# Mutating a nanobody against an Actinomycetes monooxygenase

The target was a monooxygenase from Actinomycetes.

Target sequence: MSNGGVTFVNRFTVKGDPEEFERAFAQVAKFMADQPGIKGYTLSRHTEDPQQYVNIALWEDAKALRAAVSHPEFGSHVGALRQLAVSTSDLYQDRHRVQG

Starting nanobody, numbered sequentially along the chain: QVQLVESGGGLVQAGGSLRLSCAASGFTPGILWAWWYRQAPGKEREWVAAIKISSGSAWYADSVKGRFTISRDNAKNTVYLQMNSLKPEDTAVYYCNVLYATASDNLRDYWGQGTQVTVSA

Here is the predicted structure of the unmutated complex.
């Protein structure tokens, strides 16, 4: 039973227009999608509260995530996003995965 | 246990200067990025500046370019915002925000409680 990567979970509380947040998120995601070791991500909005979002991003390992956030351009991309939302995050070791 | 303490806010006349400090403690192995934000009464929070702690490279919102400088002193674990040529529209509570790595390479962000800057005409 193979466990390959890590899952990064980031929960957002949007402080204004969700559509503006989603556009800003898309710019950060475009940057992150080009970084070595990313396997994919899904941004989801809470089904009842349109101000609540979660991003679930899959990475090869924590070192790849750390390298991506250490990129020289990371802070300005994320700075604009954090203007629009506060967030909390955590990192999980993948244990089991079912491909669907 | 981590702690961020902003200081250096106050009342200043237009055209004046202030230097804000964000003193960090307990962030091990260390802070990767720091940001300054501000929020005026009745307005949305606004990004002001960002700094990459390892290199000192900095980025600014257009509204403050040429007037504000973000910097850091890694020996003191402190981030600064030098604010020059202050205008009444710079009046706000200023917040320090950091992204740091834990020993297990988890990523955490943390916000200070803010310091008031008031610029009078």
């Amino acid at each position: 039973m193979s466990n390959g990567g890590v899952t990064f979970v980031n929960r957002f509380t949007v402080k204004g227009d969700p559509e503006e947040f989603e556009r800003a998120f898309a710019q950060v995601a475009k940057f992150m999608a080009d970084q070595p070791g990313i396997k994919g991500y899904t941004l989801s909005r809470h089904t009842e509260d349109p101000q609540q979002y979660v991003n679930i991003a899959l990475w090869e390992d924590a070192k790849a995530l750390r390298a991506a956030v250490s990129h020289p351009e990371f802070g300005s991309h994320v700075g604009a996003l954090r203007q629009l939302a506060v967030s909390t995050s955590d990192l999980y070791q993948d244990r089991h995965r079912v491909q669907g | 246990q981590v702690q961020l303490v902003e200081s250096g806010g106050g009342l200043v006349q237009a055209g004046g200067s202030l230097r804000l400090s964000c003193a960090a403690s307990g962030f091990t192995p260390g802070i990767l990025w720091a940001w300054w934000y501000r929020q005026a009464p009745g307005k949305e929070r606004e990004w002001v500046a960002a700094i990459k702690i390892s290199s000192g490279s900095a980025w600014y919102a257009d509204s403050v370019k040429g007037r504000f400088t973000i910097s850091r002193d890694n020996a003191k674990n402190t981030v600064y915002l030098q604010m020059n040529s202050l205008k009444p529209e710079d009046t706000a509570v200023y917040y320090c925000n950091v992204l740091y790595a834990t020993a297990s390479d988890n990523l955490r962000d943390y916000w200070g409680q803010g310091t008031q800057v008031t610029v009078s005409a």

All structures and effects on binding described here were computed, not measured, and reflect how a structure prediction model judged the interface.

## The CDR loops and the target's helices and strands

The first variant, Lys52Val + Asp105Glu + Asn106Asp, scored below the starting design and could not be placed reliably on the target. In CDR2, Lys52 had hydrogen-bonded to the backbone of target Ser70, which a valine side chain cannot do. In CDR3, Asp105 had formed a salt bridge with target Arg66, and Asn106 had hydrogen-bonded to target Asp90 and the Leu91 backbone. An aspartate at 106 may have repelled Asp90, though its effect was not isolated.

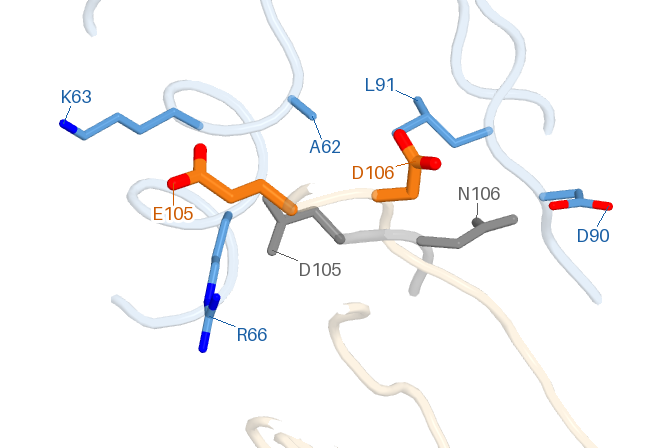
Asp105Glu and Asn106Asp near target Arg66, Asp90 and Leu91, with old side chains in gray, new ones in orange and target residues in blue. The close-ups each come from a single predicted structure, whose polar contacts are dashed; the text counts only contacts that most of the models share.

Leu99Gly + Arg108Met + Asp109Gln, all in CDR3, was computed to be strongly unfavorable. Leu99 had rested against target Phe74, Arg108 had paired with Asp90 on a target strand, and Asp109 had lain against target Arg82. Removing a hydrophobic side chain and both charges at once plausibly explained why no dependable binding mode emerged.

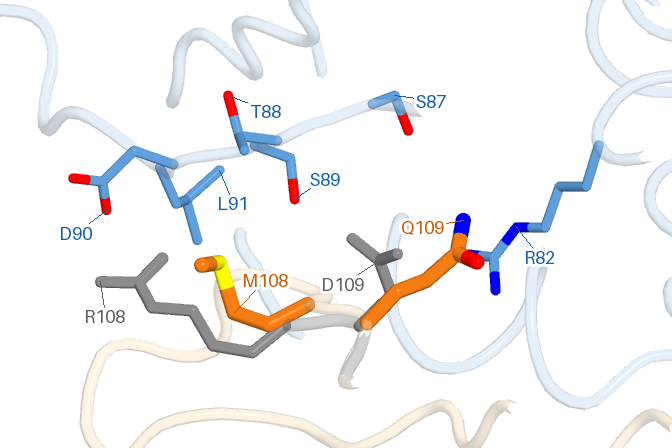
Asp109Gln and Arg108Met laid onto the earlier design's pose, near target Arg82, Ser89 and Asp90.

Trp33Val, in CDR1, was a far poorer predicted binder. The indole had donated a hydrogen bond to the backbone of target Val69 while covering Pro72, Phe74 and Gly75. Valine has neither the donor nor the broad face for that job, and the variant's position on the target became uncertain.

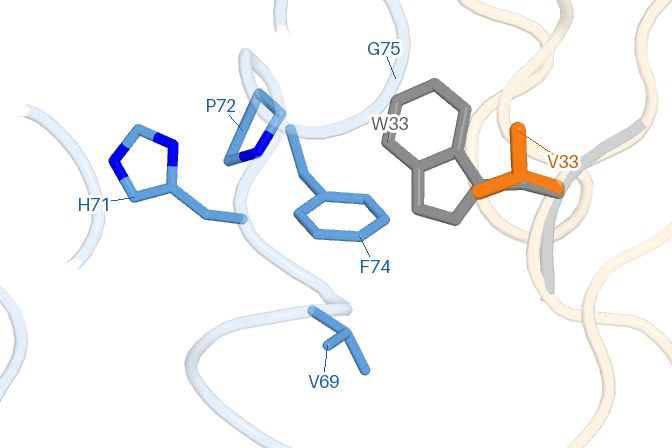
Trp33Val laid onto the earlier design's pose, beside target Val69, Pro72, Phe74 and Gly75.

Leu32Lys + Leu99Phe + Ala101Tyr scored far below the start, with no trustworthy model of the complex. Leu32 in CDR1 and Ala101 in CDR3 had both touched target Arg66, so a lysine at 32 may have brought like charges together. The new aromatic rings could also have crowded target Arg66 and Phe74.

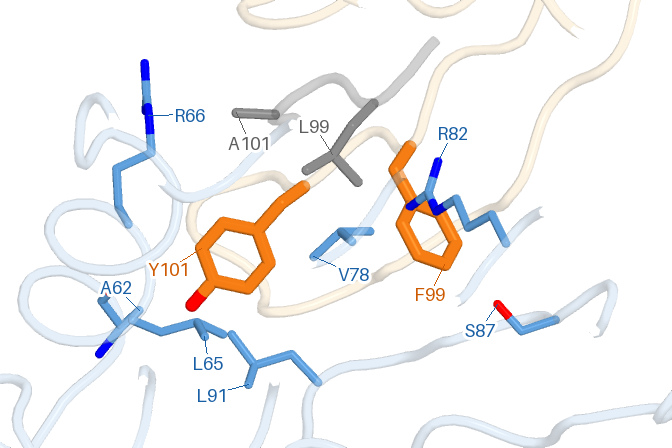
Leu99Phe and Ala101Tyr laid onto the earlier design's pose, with target Leu65, Arg66, Val78 and Arg82.

Leu32Ala + Trp59Phe + Asn97His was predicted to be harmful. It shortened the side chain beside target Arg66, shrank the CDR2 ring that had covered target Pro72 and Ser76, and replaced the CDR3 asparagine that had hydrogen-bonded to target Arg82. Any of these could have mattered, and the modelled complex was too uncertain to tell them apart.

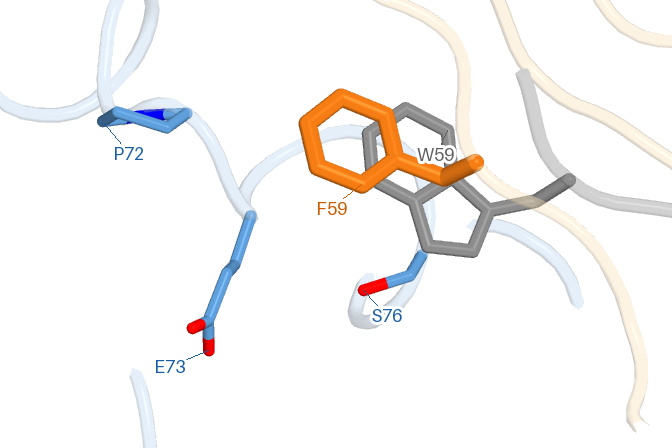
Trp59Phe beside target Pro72, Glu73 and Ser76.

Tyr100Arg was predicted to be harmless, scoring about level with the start. Neither residue made a consistent target contact from this CDR3 position, which probably explained the tolerance. Elsewhere, binder Trp47 and Ala50 picked up contacts with target Ser76 and Gly75, while binder Asn106 lost its packing against target Leu91. The mutation was not kept.

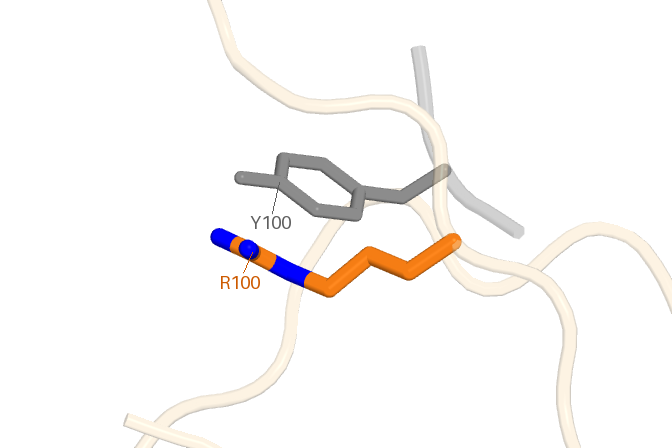
Tyr100Arg, with no target residue close enough to be drawn.

Trp33Tyr was computed to be very unfavorable, and left the nanobody without a well-defined placement. Tyrosine is aromatic and can donate a hydrogen bond, but its ring is smaller and its donor points differently. It presumably could not both reach the backbone of target Val69 and cover the patch from Pro72 to Gly75.

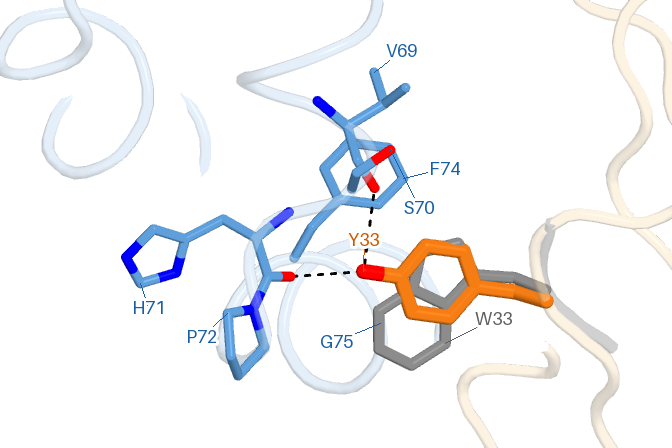
Trp33Tyr with target Val69, Pro72, Phe74 and Gly75.

Lys52Gln + Ala101Ile + Leu107Tyr was predicted to bind more tightly and replaced the start as the working design. Each position kept its partners. Gln52 hydrogen-bonded to the backbone of target Ser70, Ile101 leaned on target Arg66, and Tyr107 in CDR3 lay against target Leu65 and Val69 while its backbone bonded to Ser89. The larger side chains at 101 and 107 may have filled the space along the helix better, but no mutation could be credited individually. The gain came despite lost packing between binder Trp47 and target Gln83, and between binder Asn106 and target Leu91.

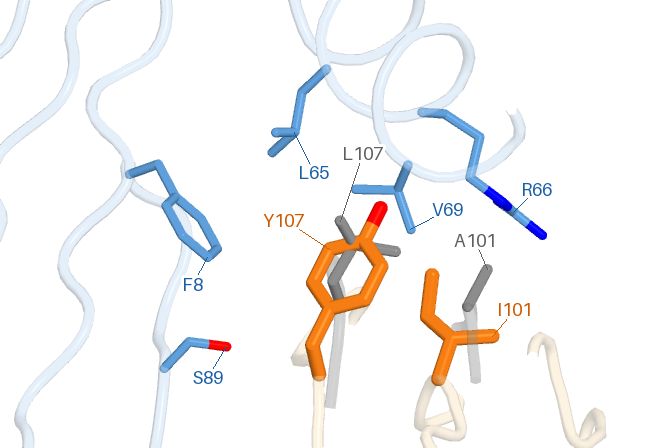
Leu107Tyr and Ala101Ile among target Phe8, Leu65, Arg66, Val69 and Ser89.

## CDR3 beside target Asp90 and Arg82

Leu32Gln + Leu99Ile + Arg108Ile scored far below the new working design and gave no reliable complex. Binder Leu32 had by then only grazed target Val69, whereas Arg108 had made a salt bridge with target Asp90 and a hydrogen bond to the Ser89 backbone. Losing the arginine was therefore a likely cause, although a β-branched isoleucine at 99 might also have fitted poorly against target Phe74.

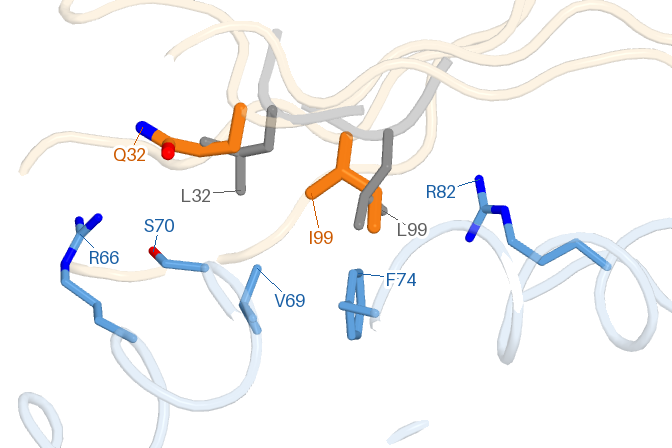
Leu99Ile and Leu32Gln near target Arg66, Val69 and Phe74.

Asp109His was predicted to bind more weakly. In the working design, the aspartate both touched target Arg82 and formed a salt bridge with it. Histidine stayed in contact but lost the ion pair, suggesting that a negative charge was useful beside this arginine.

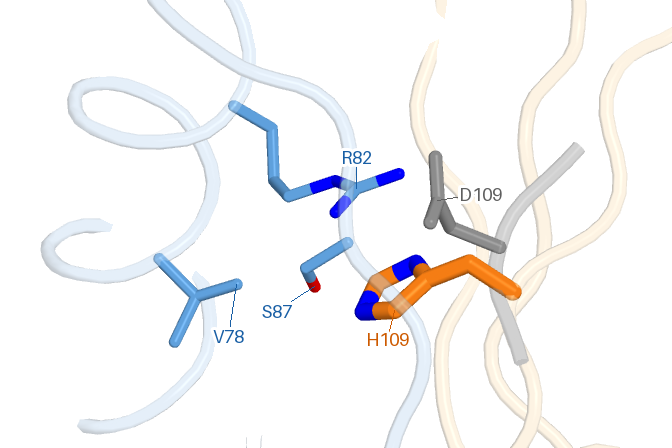
Asp109His beside target Val78, Arg82 and Ser87.

## The CDR1 tryptophans and neighboring loops

Trp35Asn was computed to be highly unfavorable. This CDR1 tryptophan had lain along a target helix, touching Gly75, Val78 and Arg82 and hydrogen-bonding to the Gly75 backbone. A glycine leaves a helix surface open to a large flat ring. Asparagine was probably too short to occupy that space, and the prediction no longer settled on a clear binding mode.

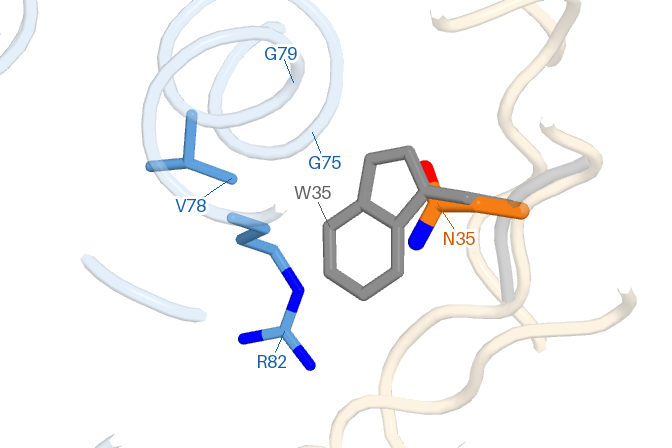
Trp35Asn laid onto the earlier design's pose, with target Gly75, Val78, Gly79 and Arg82.

Trp35Tyr scored below the working design, though by less than the asparagine had. The phenol ring still lay against target Gly75, Gly79 and Arg82, but the backbone hydrogen bond and the Val78 contact were gone. An aromatic face seemed to do only part of the indole's work.

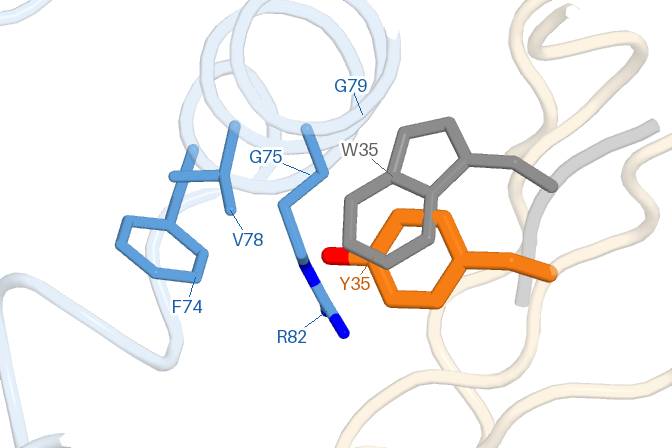
Trp35Tyr with target Gly75, Val78, Gly79 and Arg82.

Trp33Phe was a much poorer predicted binder. Phenylalanine remained against target Phe74 and Gly75, but lost Pro72 and had no donor for the Val69 backbone. Together with the valine and tyrosine variants, this suggested that the site needed both the size of the indole and the placement of its NH.

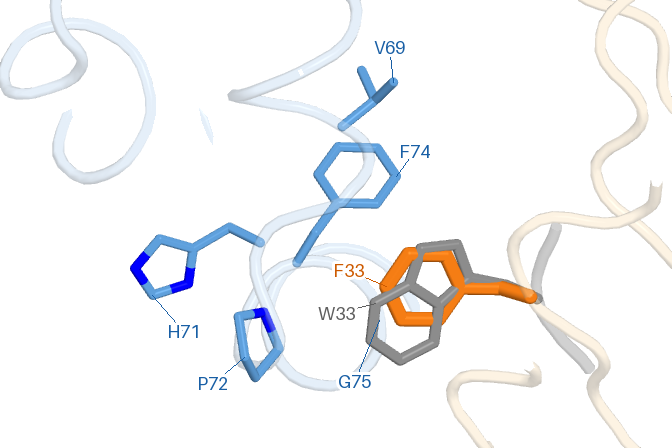
Trp33Phe beside target Val69, Pro72, Phe74 and Gly75.

Gln52Leu + Asn106Ser + Tyr107Phe was predicted to be harmful. Leu52 touched target Ser70 without bonding to its backbone, and Ser106 only brushed target Asp90 and Leu91, giving up the hydrogen bond to the latter. Phe107 kept the tyrosine's contacts and added target Phe8. In CDR1, Leu32 gained packing against target Val69, while Trp33 lost target Pro72. The lost hydrogen bonds may have outweighed the new nonpolar contacts.

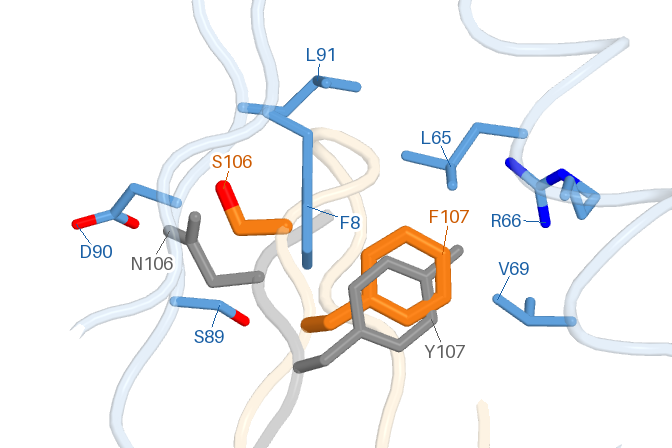
Tyr107Phe and Asn106Ser with target Phe8, Leu65, Val69, Asp90 and Leu91.

Trp35Glu scored far below the working design. The glutamate formed a salt bridge with target Arg82 but abandoned Gly75 and Val78, and the nanobody shifted. Binder Trp33 lost target Pro72 and binder Tyr107 lost target Val69. New contacts appeared, including binder Trp47 against target Arg82 and a hydrogen bond from binder Gln52 to the backbone of target His71. Neither these nor the ion pair appeared to compensate for a ring that had helped seat the whole interface.

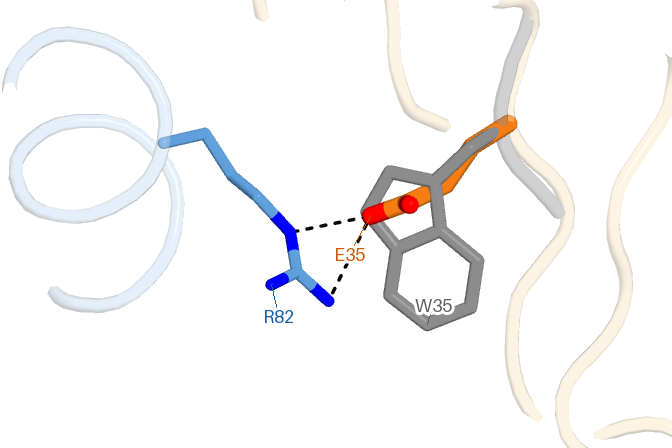
Trp35Glu beside target Arg82, with the old binder laid onto the new pose.

## Around target Phe74 and the Ser89–Leu91 strand

Leu99Met was computed to be favorable and was carried into the working design. Both residues touched target Phe74, so the contacts alone did not explain the gain. The flexible, unbranched methionine may have settled more comfortably against the ring. Glycine, phenylalanine and isoleucine had been tried here only alongside other mutations, so they offered no clean comparison.

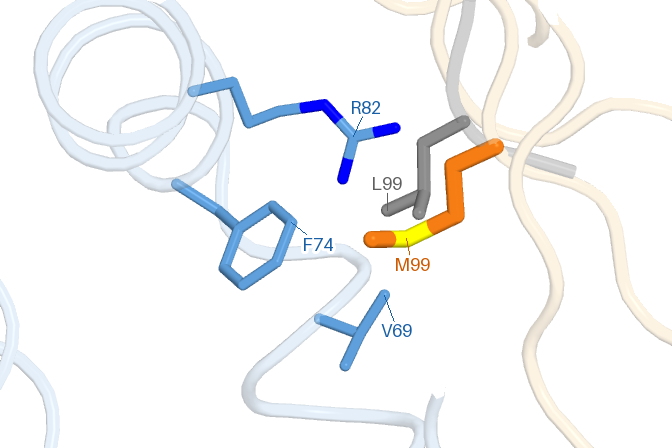
Leu99Met among target Val69, Phe74 and Arg82.

Trp33Phe + Arg108Gly + Asp109Glu was predicted to bind far more weakly, and its placement was unreliable. Trp33Phe had already been very costly alone, and glycine at 108 also removed the side chain that paired with target Asp90. Glutamate retained the charge suited to target Arg82, but its own effect could not be read in that company.

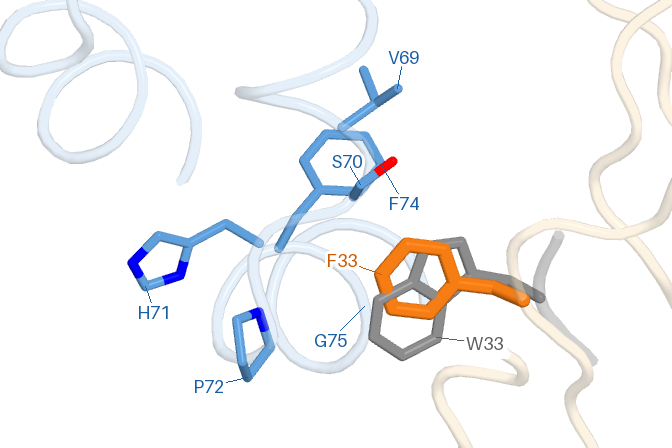
Trp33Phe near target Val69, Ser70, Pro72 and Phe74.

Asn106Gln was predicted to be helpful and was kept. The glutamine preserved the hydrogen bond to the backbone of target Leu91 and also rested against that residue, while the neighboring binder Tyr107 gained a contact with target Phe8. The extra methylene probably let the amide hold its bond while adding contact with the strand.

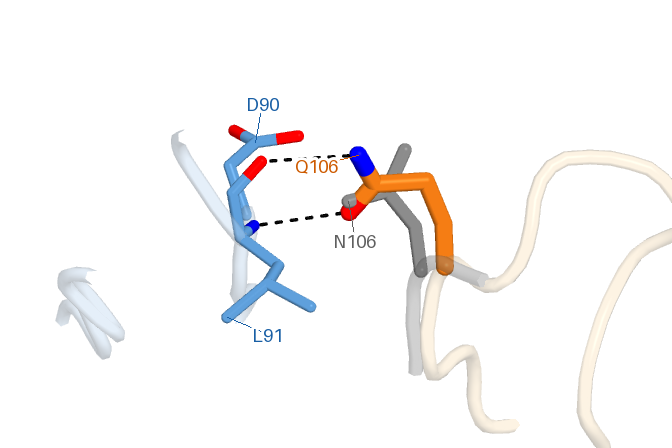
Asn106Gln beside target Asp90 and Leu91.

## The whole interface

The best design was this last variant, which carried Lys52Gln + Leu99Met + Ala101Ile + Asn106Gln + Leu107Tyr. It was a far better predicted binder than the start, and its interface was modelled with confidence.

Final sequence: QVQLVESGGGLVQAGGSLRLSCAASGFTPGILWAWWYRQAPGKEREWVAAIQISSGSAWYADSVKGRFTISRDNAKNTVYLQMNSLKPEDTAVYYCNVMYITASDQYRDYWGQGTQVTVSA

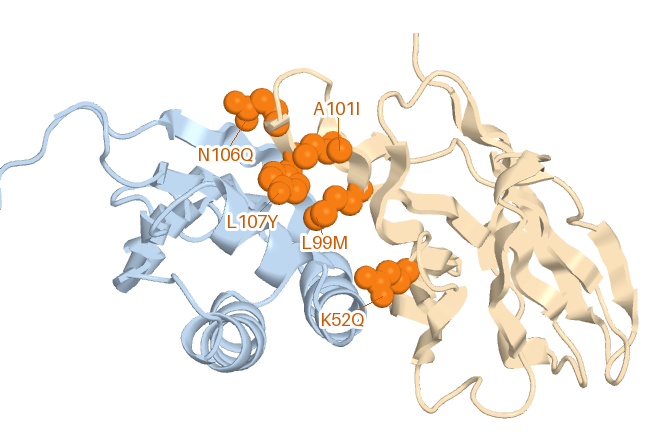
The final complex, with the target in pale blue, the binder in pale orange and the side chains that differ from the start as orange spheres.

Above all, the predictions favored tryptophan at binder positions 33 and 35, where each indole covered helical surface around target Gly75 and hydrogen-bonded to the target backbone. Framework Tyr37, Arg45 and Trp47 extended the interface toward target Arg82 and Gln83, but were never varied. Binder Trp59 and Asn97 also made contacts, and were changed only in one unfavorable combination.

In CDR3, single mutations supported methionine at 99 against target Phe74, glutamine at 106 against target Leu91, and aspartate over histidine at 109 beside target Arg82, although that salt bridge was absent from the final model. Combined mutations pointed less firmly to a hydrogen-bond donor at 52 for target Ser70, isoleucine at 101 and tyrosine at 107 along the target's Leu65–Val69 helix, and arginine at 108 for target Asp90. Position 100 tolerated a very different side chain.

The predictions disfavored replacing either CDR1 tryptophan, even with another aromatic, and went against variants that removed CDR3's complementary charges or gave up hydrogen bonds to the target backbone. They favored keeping those interactions while adjusting the size and shape of the side chains around them.